Scientist: The target is 50S ribosomal protein L22 from a Thermodesulfobacteriota bacterium.

Target sequence: MAKKNDKPYLLMKAVGALEKHRNLNEKEAFRIATVALQAVGLLRPRTQKLTRWGKILQRRMKISRAKRKRK

Starting binder: EDEEEEVESLSPSSLKIALELMDIILRDVKEIIKTLEKSDEGSKSDKEIVKELKKLVKFIKREAKKIEKRYDKLQS

The predicted pose of the binder on its target:
């Protein structure tokens, strides 16, 4: 239960996408997602902390999701 | 594999999965850019965000191409 504060929303969403599309266990999904997000500059190297780009993207993803309900 | 956690240390199957994730991210960023640009009454901060996100798009495309080339070499 306490582990949720260690992982940013952006990383958790990426892990969920991998688990849905692949037959991956949770640890493998986290490893691949972490490396991919680091490679594209959304996480700091060797950490799971968001970069400036990561924080911008995460905030905008939350806003975009909320607006999809409008007709 | 167990020391340096760079993209170049990933197995071919892991590289393919990473590429799929990068493609998903790229689509999401482009959609956000479109949304911000359609808001013509956007603030100066929105214009700065679009500029940064366009730089991110170019960076993701470049990095994904490098990973794709590595995957192709490992397949041969």
């Amino acid at each position: 239960m306490a582990k949720k504060n260690d992982k940013p929303y952006l990383l958790m969403k990426a892990v969920g996408a991998l688990e849905k599309h692949r037959n991956l266990n949770e640890k493998e999904a986290f490893r691949i997602a972490t490396v991919a997000l680091q490679a594209v500059g959304l996480l700091r190297p060797r950490t799971q902390k968001l970069t400036r780009w990561g924080k911008i993207l995460q905030r905008r993803m939350k806003i975009s999701r909320a607006k999809r309900k409008r007709k | 594999e167990d020391e340096e956690e760079e993209v170049e240390s990933l197995s071919p199957s892991s590289l393919k999965i990473a590429l799929e994730l990068m493609d998903i991210i790229l689509r999401d960023v482009k959609e956000i850019i479109k949304t911000l640009e359609k808001s013509d009454e956007g603030s100066k901060s929105d214009k700065e965000i679009v500029k940064e996100l366009k730089k991110l798009v170019k960076f993701i495309k470049r990095e994904a191409k490098k990973i794709e080339k590595r995957y192709d070499k490992l397949q041969s």

Colleague: Every structure and outcome here is a computed prediction, not a laboratory measurement.

Scientist: Before I order the binder with Asp2→Pro + Glu3→Phe, does that hurt binding?

Colleague: No, it is predicted to help, and this variant becomes the incumbent we build on. Neither loop position had a steady target contact. Pro2 still has none, but Phe3 rests against target Thr34. That packing may explain the gain, though the substitutions come together.

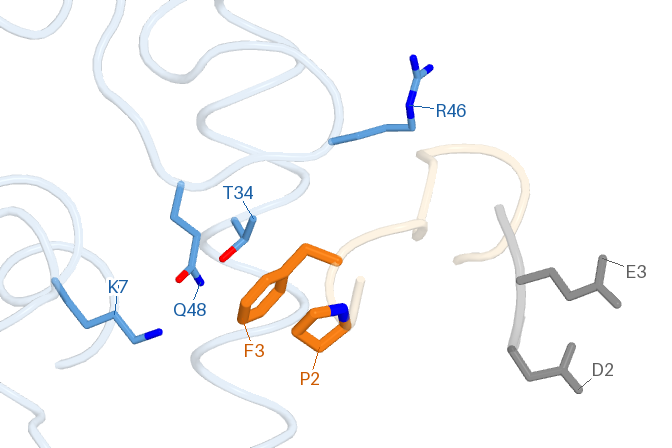
Asp2→Pro + Glu3→Phe near target Lys7, Thr34, Arg46 and Gln48, with old side chains gray, new ones orange and target residues blue. Each close-up shows one of several predicted models, with close polar atoms joined by dashes; the text goes by what most predictions agree on, which may be fewer bonds.

Scientist: Is Ile24→Asn + Leu56→Phe predicted to improve on the incumbent?

Colleague: No, it is a large step backward. Position 24 has no steady contact either way. Phe56 keeps leucine's partners, target Leu42 and Trp53, and adds Val40, but binder Glu52 loses its hydrogen bond to Trp53 and binder Leu53 leaves target Ile56. The ring may crowd its neighbours.

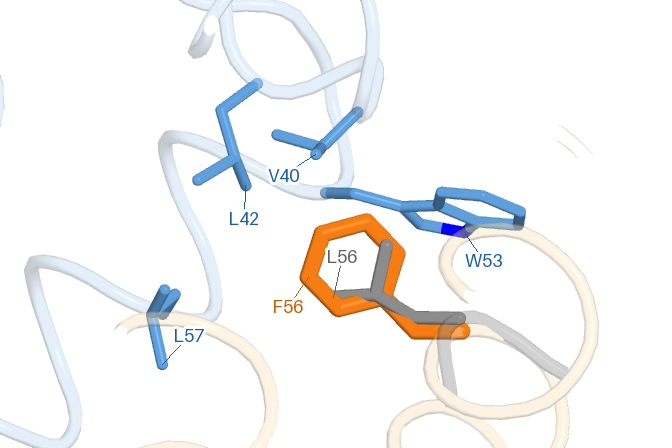
Leu56→Phe with target Val40, Leu42, Trp53 and Leu57.

Scientist: What happens if I introduce Ala18→Gly + Phe59→Met?

Colleague: Predicted binding decreases. Position 18 still grazes target Ile32 and Ala36, and Met59 retains target Val40 and Trp53. Glycine may destabilize the second helix, or methionine may fit less snugly than the ring.

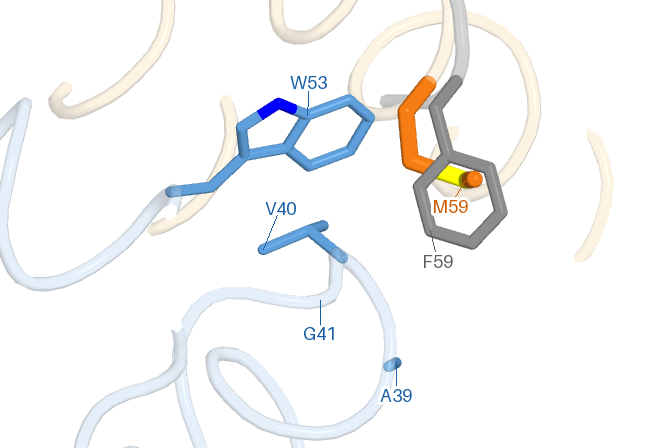
Phe59→Met with target Val40 and Trp53.

Scientist: Is Leu21→Lys + Met22→Val tighter or looser than the incumbent?

Colleague: Far looser, by prediction, with no reliable bound arrangement. Binder Leu21 lay against target Ala14, Leu18, Ala33 and Ala36, and binder Met22 against target Ala36 and Val40. Burying a charge in that nonpolar patch is a plausible cause.

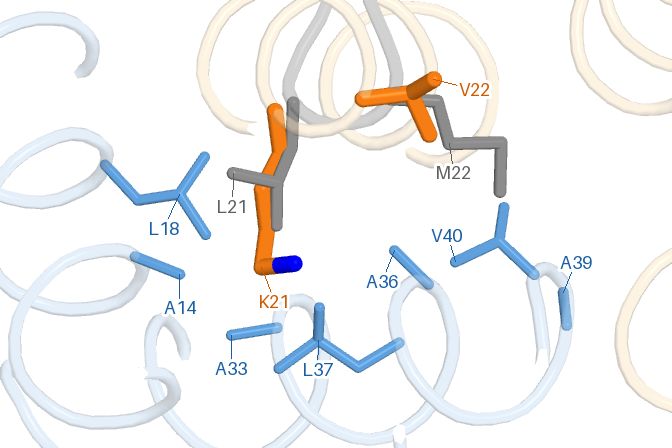
Leu21→Lys + Met22→Val with target Ala14, Leu18, Ala36 and Val40.

Scientist: Would Pro12→Ala + Phe59→Ile make a stronger or weaker candidate?

Colleague: Weaker, as modelled. Position 12 stays out of steady contact. Ile59 still meets target Val40 and Trp53, but binder Ser9 loses its backbone hydrogen bond with target Arg31. Both replacements of Phe59 accompany setbacks, suggesting that an aromatic ring suits the neighbouring tryptophan.

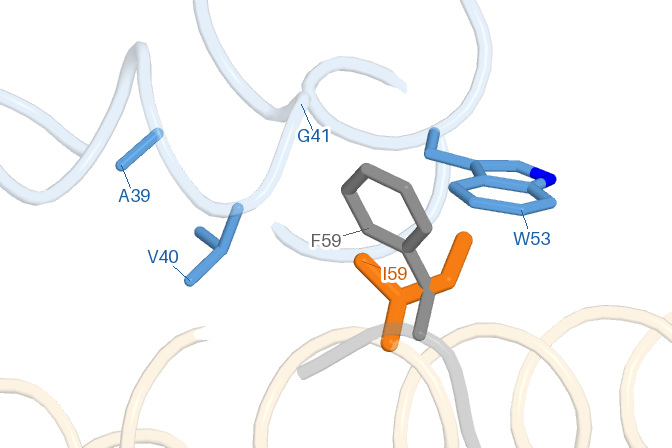
Phe59→Ile with target Val40 and Trp53.

Scientist: Your verdict on Val7→Thr + Leu56→Phe: tighter, looser or the same?

Colleague: Much looser in the prediction, which cannot place the binder confidently. Binder Val7 only brushed target Val35 and Ala39, whereas binder Leu56 sat against target Leu42 and Trp53. Phe56, shared by two large losses, is the likelier culprit.

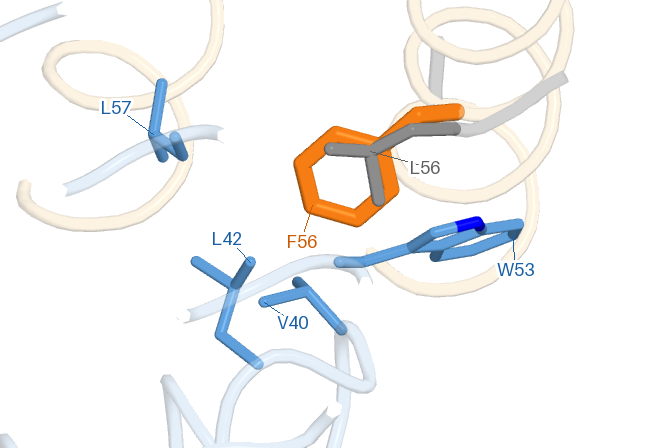
Leu56→Phe with target Val40, Leu42, Trp53 and Leu57.

Scientist: Before I order Ile17→Leu + Ile32→Val, does it hurt binding?

Colleague: No, it is predicted to be essentially neutral, so the incumbent stays. Position 17 keeps target Ile32 and trades target Leu18 for Arg22 and Leu24. Binder Val32 meets target Arg60 as isoleucine did. Both sites seem to accept similar nonpolar side chains.

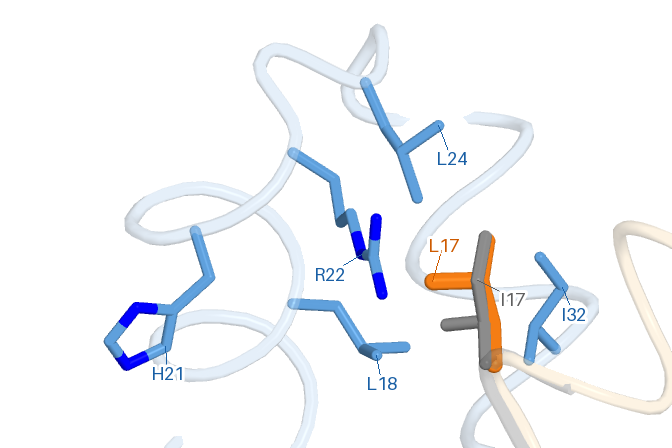
Ile17→Leu with target Leu18, Arg22, Leu24 and Ile32.

Scientist: Is Ile49→Met + Leu53→Gln predicted to be an improvement?

Colleague: No, a step backward. In the third helix, Met49 gains closer contact with target Ile56, but Gln53 nearly lets go of it, and binder Met22 loses target Ala36. Polar glutamine probably covers Ile56 less well than leucine.

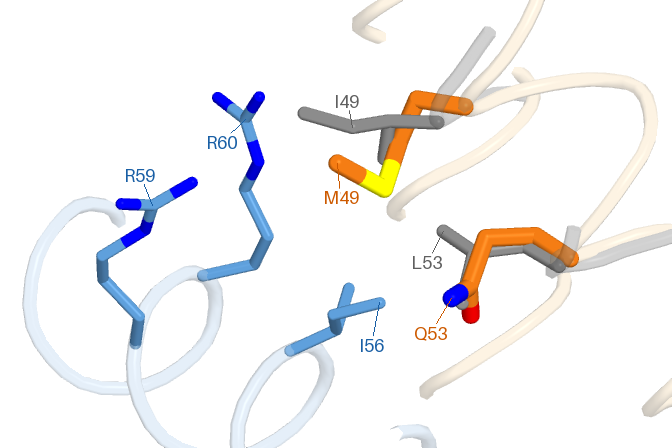
Ile49→Met + Leu53→Gln with target Ile56, Arg59 and Arg60.

Scientist: Suppose I introduce Glu6→Arg + Leu21→Trp. What happens?

Colleague: Computed binding drops sharply. Position 6, formerly skimming target Val35, now puts a positive charge beside target Arg46. Trp21 keeps target Ala14 and Leu18 and reaches Ala17, but loses Ala33 and Ala36. Repulsion and excess bulk could both contribute.

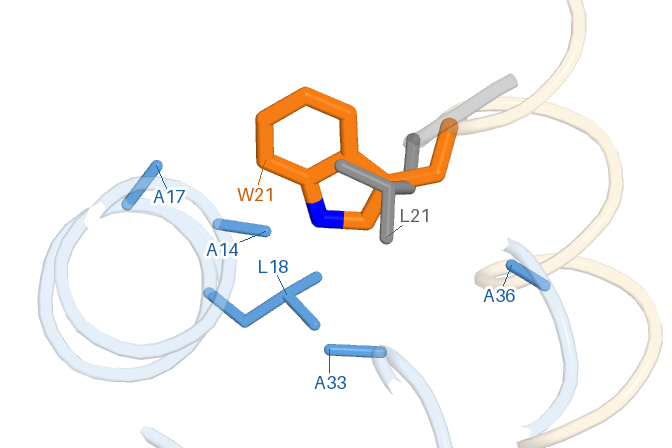
Leu21→Trp with target Ala14, Ala17, Leu18, Ala33 and Ala36.

Scientist: Relative to the incumbent, is Glu5→Trp + Leu56→Ile tighter or looser?

Colleague: Neither; predicted affinity is similar. Position 5 gives up a salt bridge with target Arg31 but still lies against it and adds target Thr34. Ile56 in the binder keeps target Trp53 and loses Leu42. Gains and losses may cancel.

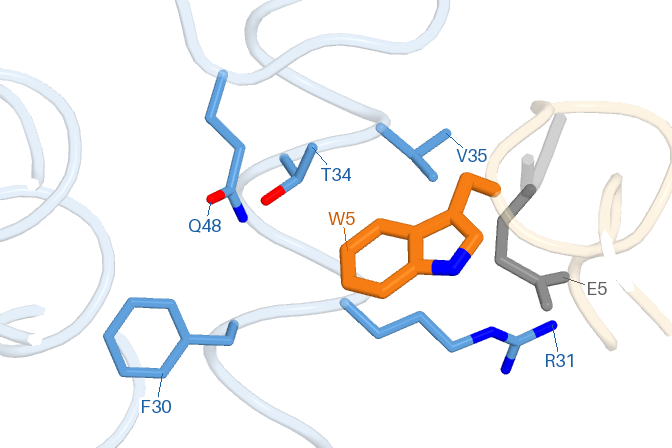
Glu5→Trp with target Arg31 and Thr34.

Scientist: Would Ala18→Phe + Glu20→Tyr be stronger or weaker?

Colleague: Much weaker, as predicted. Both positions had only glancing contacts. Now Phe18 presses on target Val35, Ala36 and Ala39, and Tyr20 on target Leu18, His21 and Arg22. However, binder Ser9, Leu10 and Ser14 lose target Arg31, Val35 and Ile32, respectively. The rings may wedge that stretch away.

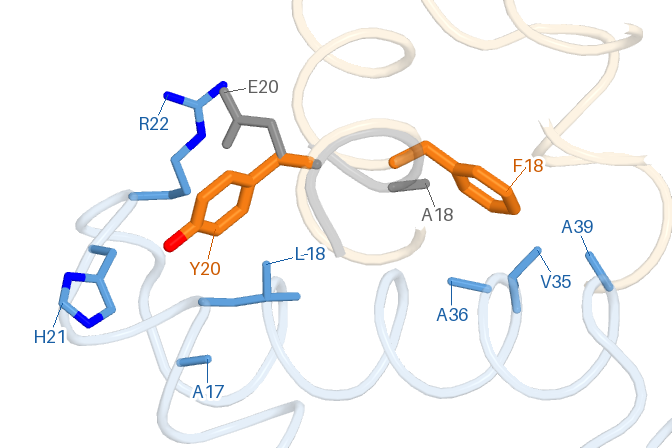
Ala18→Phe + Glu20→Tyr with target His21, Arg22, Val35 and Ala36.

Scientist: And your verdict on Glu6→Asp + Ile17→Glu?

Colleague: About the same predicted binding. Position 6 still skims target Val35. Glu17 keeps target Ile32, swaps Leu18 for Leu24 and forms a salt bridge with target Arg22, which may explain why a charge is tolerated here.

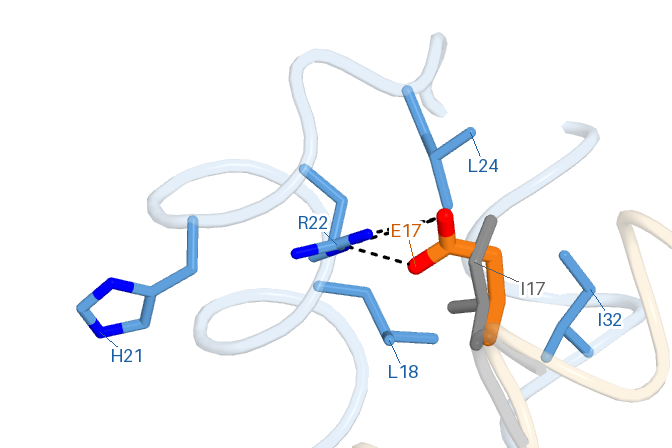
Ile17→Glu with target Arg22, Leu24 and Ile32.

Scientist: Before Ile17→Tyr + Ile49→Leu goes on the order sheet, does binding suffer?

Colleague: No, the prediction is essentially neutral. Tyr17 keeps target Ile32 and exchanges Leu18 for His21 and Leu24. Binder Leu49 settles against target Ile56 as binder Leu53 loses it, so packing seems merely redistributed.

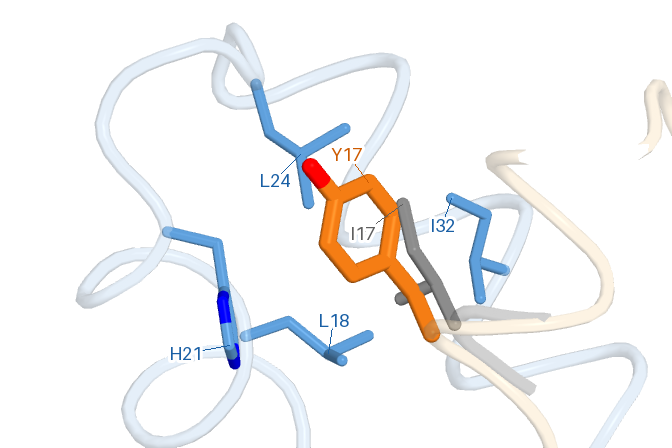
Ile17→Tyr with target His21, Leu24 and Ile32.

Scientist: Is Ile17→Thr + Met22→Ile predicted to beat the incumbent?

Colleague: Yes, and it becomes the new incumbent. Position 17 retains target Leu18 and Ile32, position 22 retains target Ala36 and Val40, and binder Glu6 now rests on target Val35. Less flexible isoleucine might fit better than methionine, but such similar contacts do not clearly explain the gain.

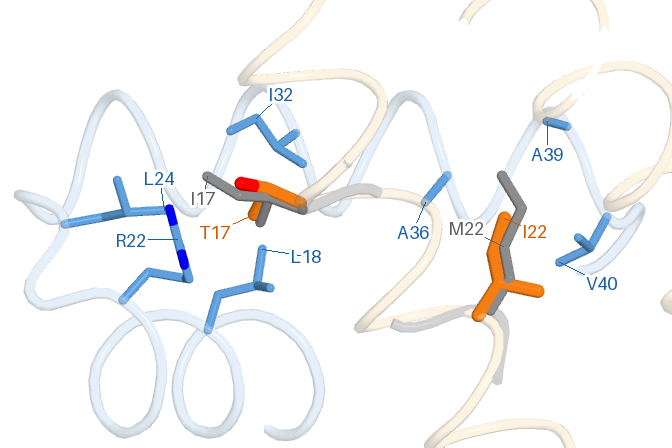
Ile17→Thr + Met22→Ile with target Leu18, Ile32, Ala36 and Val40.

Scientist: What happens if I add Ile24→Met + Glu52→Leu?

Colleague: Modelled binding stays put, as does the incumbent. Position 24 moves from target His21 to Ala17. Leu52 keeps target Ile56 and hydrogen-bonds to target Trp53 through the backbone, so the glutamate appears dispensable.

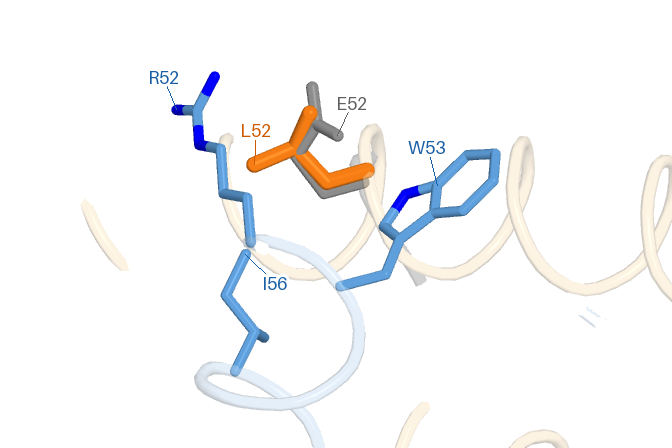
Glu52→Leu with target Arg52, Trp53 and Ile56.

Scientist: Is Glu20→Gly + Leu21→Glu tighter or looser?

Colleague: Looser, by prediction. Position 20 only grazes target Arg22 either way. Glu21 keeps target Ala14 and adds Ala36, but loses Leu18 and Ala33. Charge again seems ill suited to this patch, and glycine may weaken the helix.

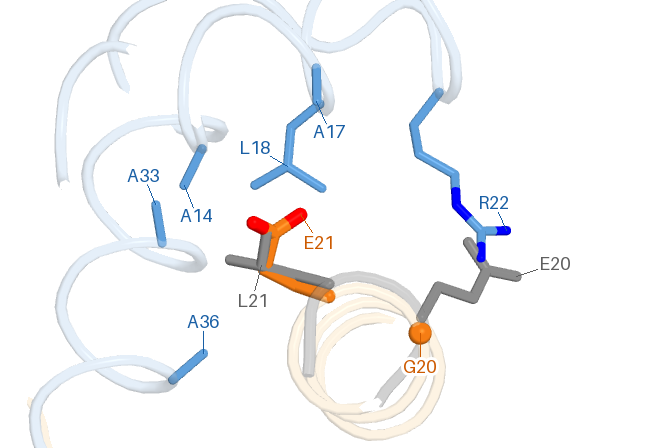
Glu20→Gly + Leu21→Glu with target Ala14, Leu18, Arg22 and Ala33.

Scientist: Would Val29→Ala + Glu63→Phe be a stronger or weaker candidate?

Colleague: Far weaker, as computed. Binder Val29 nestled against target Leu57, which alanine hardly reaches. Phe63 leans on target Ala39, which glutamate only brushed. Lost packing or an awkward ring could be responsible; these modest changes leave the size of the drop unexplained.

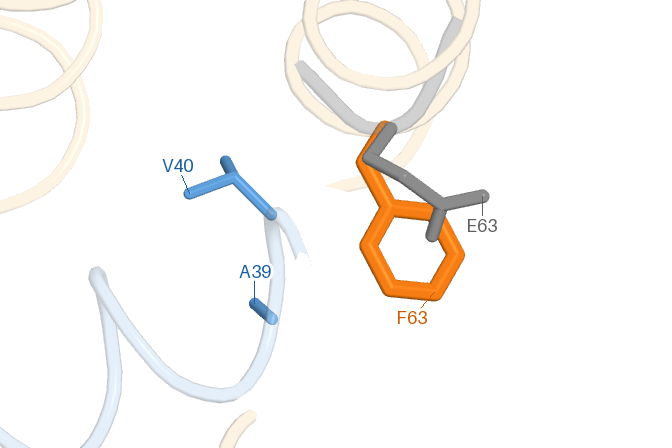
Glu63→Phe with target Ala39 and Val40.

Scientist: Your verdict on Glu6→Gly + Thr17→Ile: tighter, looser or the same?

Colleague: About the same in the prediction, so the incumbent stays. Gly6 largely releases target Val35, while Ile17 keeps target Leu18 and Ile32 and adds Arg22 and Leu24. This hints that binder Ile22 mattered more than Thr17 earlier, though the change at position 6 clouds the comparison.

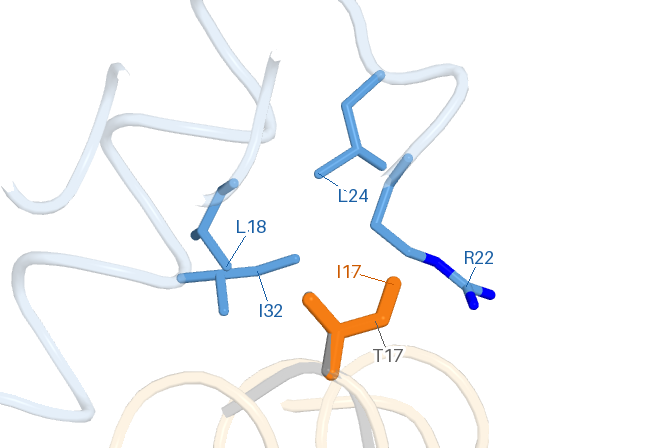
Thr17→Ile with target Leu18, Arg22, Leu24 and Ile32.

Scientist: Which design is best overall?

Colleague: The one carrying Asp2→Pro + Glu3→Phe + Ile17→Thr + Met22→Ile. It is predicted to bind better than the start, with a confidently modelled interface.

Final binder: EPFEEEVESLSPSSLKTALELIDIILRDVKEIIKTLEKSDEGSKSDKEIVKELKKLVKFIKREAKKIEKRYDKLQS

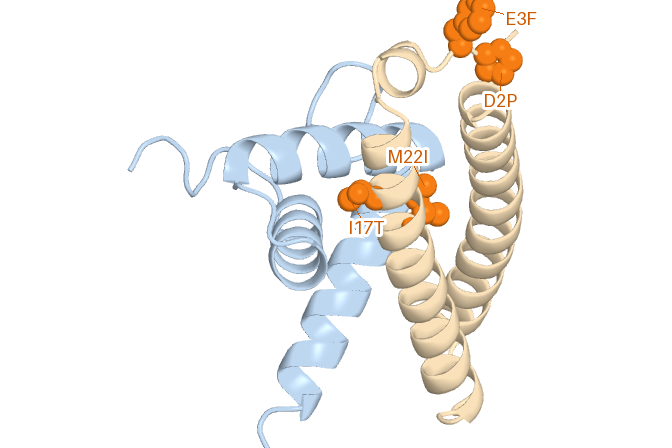
The final complex, with the target pale blue, the binder pale orange and substituted side chains as orange spheres.

Scientist: So what does this target want from a binder?

Colleague: The predictions favor nonpolar side chains of well-matched size along the binder's second and third helices, though paired substitutions make each preference an inference. In the second helix, that means Leu21 against target Ala14, Leu18 and Ala33, Ile22 against target Ala36 and Val40, and Val29 against target Leu57. In the third, it means Leu53 against target Ile56, a leucine-sized residue at 56 against target Trp53, and aromatic Phe59 against target Val40 and Trp53.

Binder position 17 accepts aliphatic, aromatic, polar or acidic side chains. The predictions argue against charge or great bulk at 21, phenylalanine at 56, large rings at 18 and 20 together, glycine within the second helix, and positive charge beside target Arg46.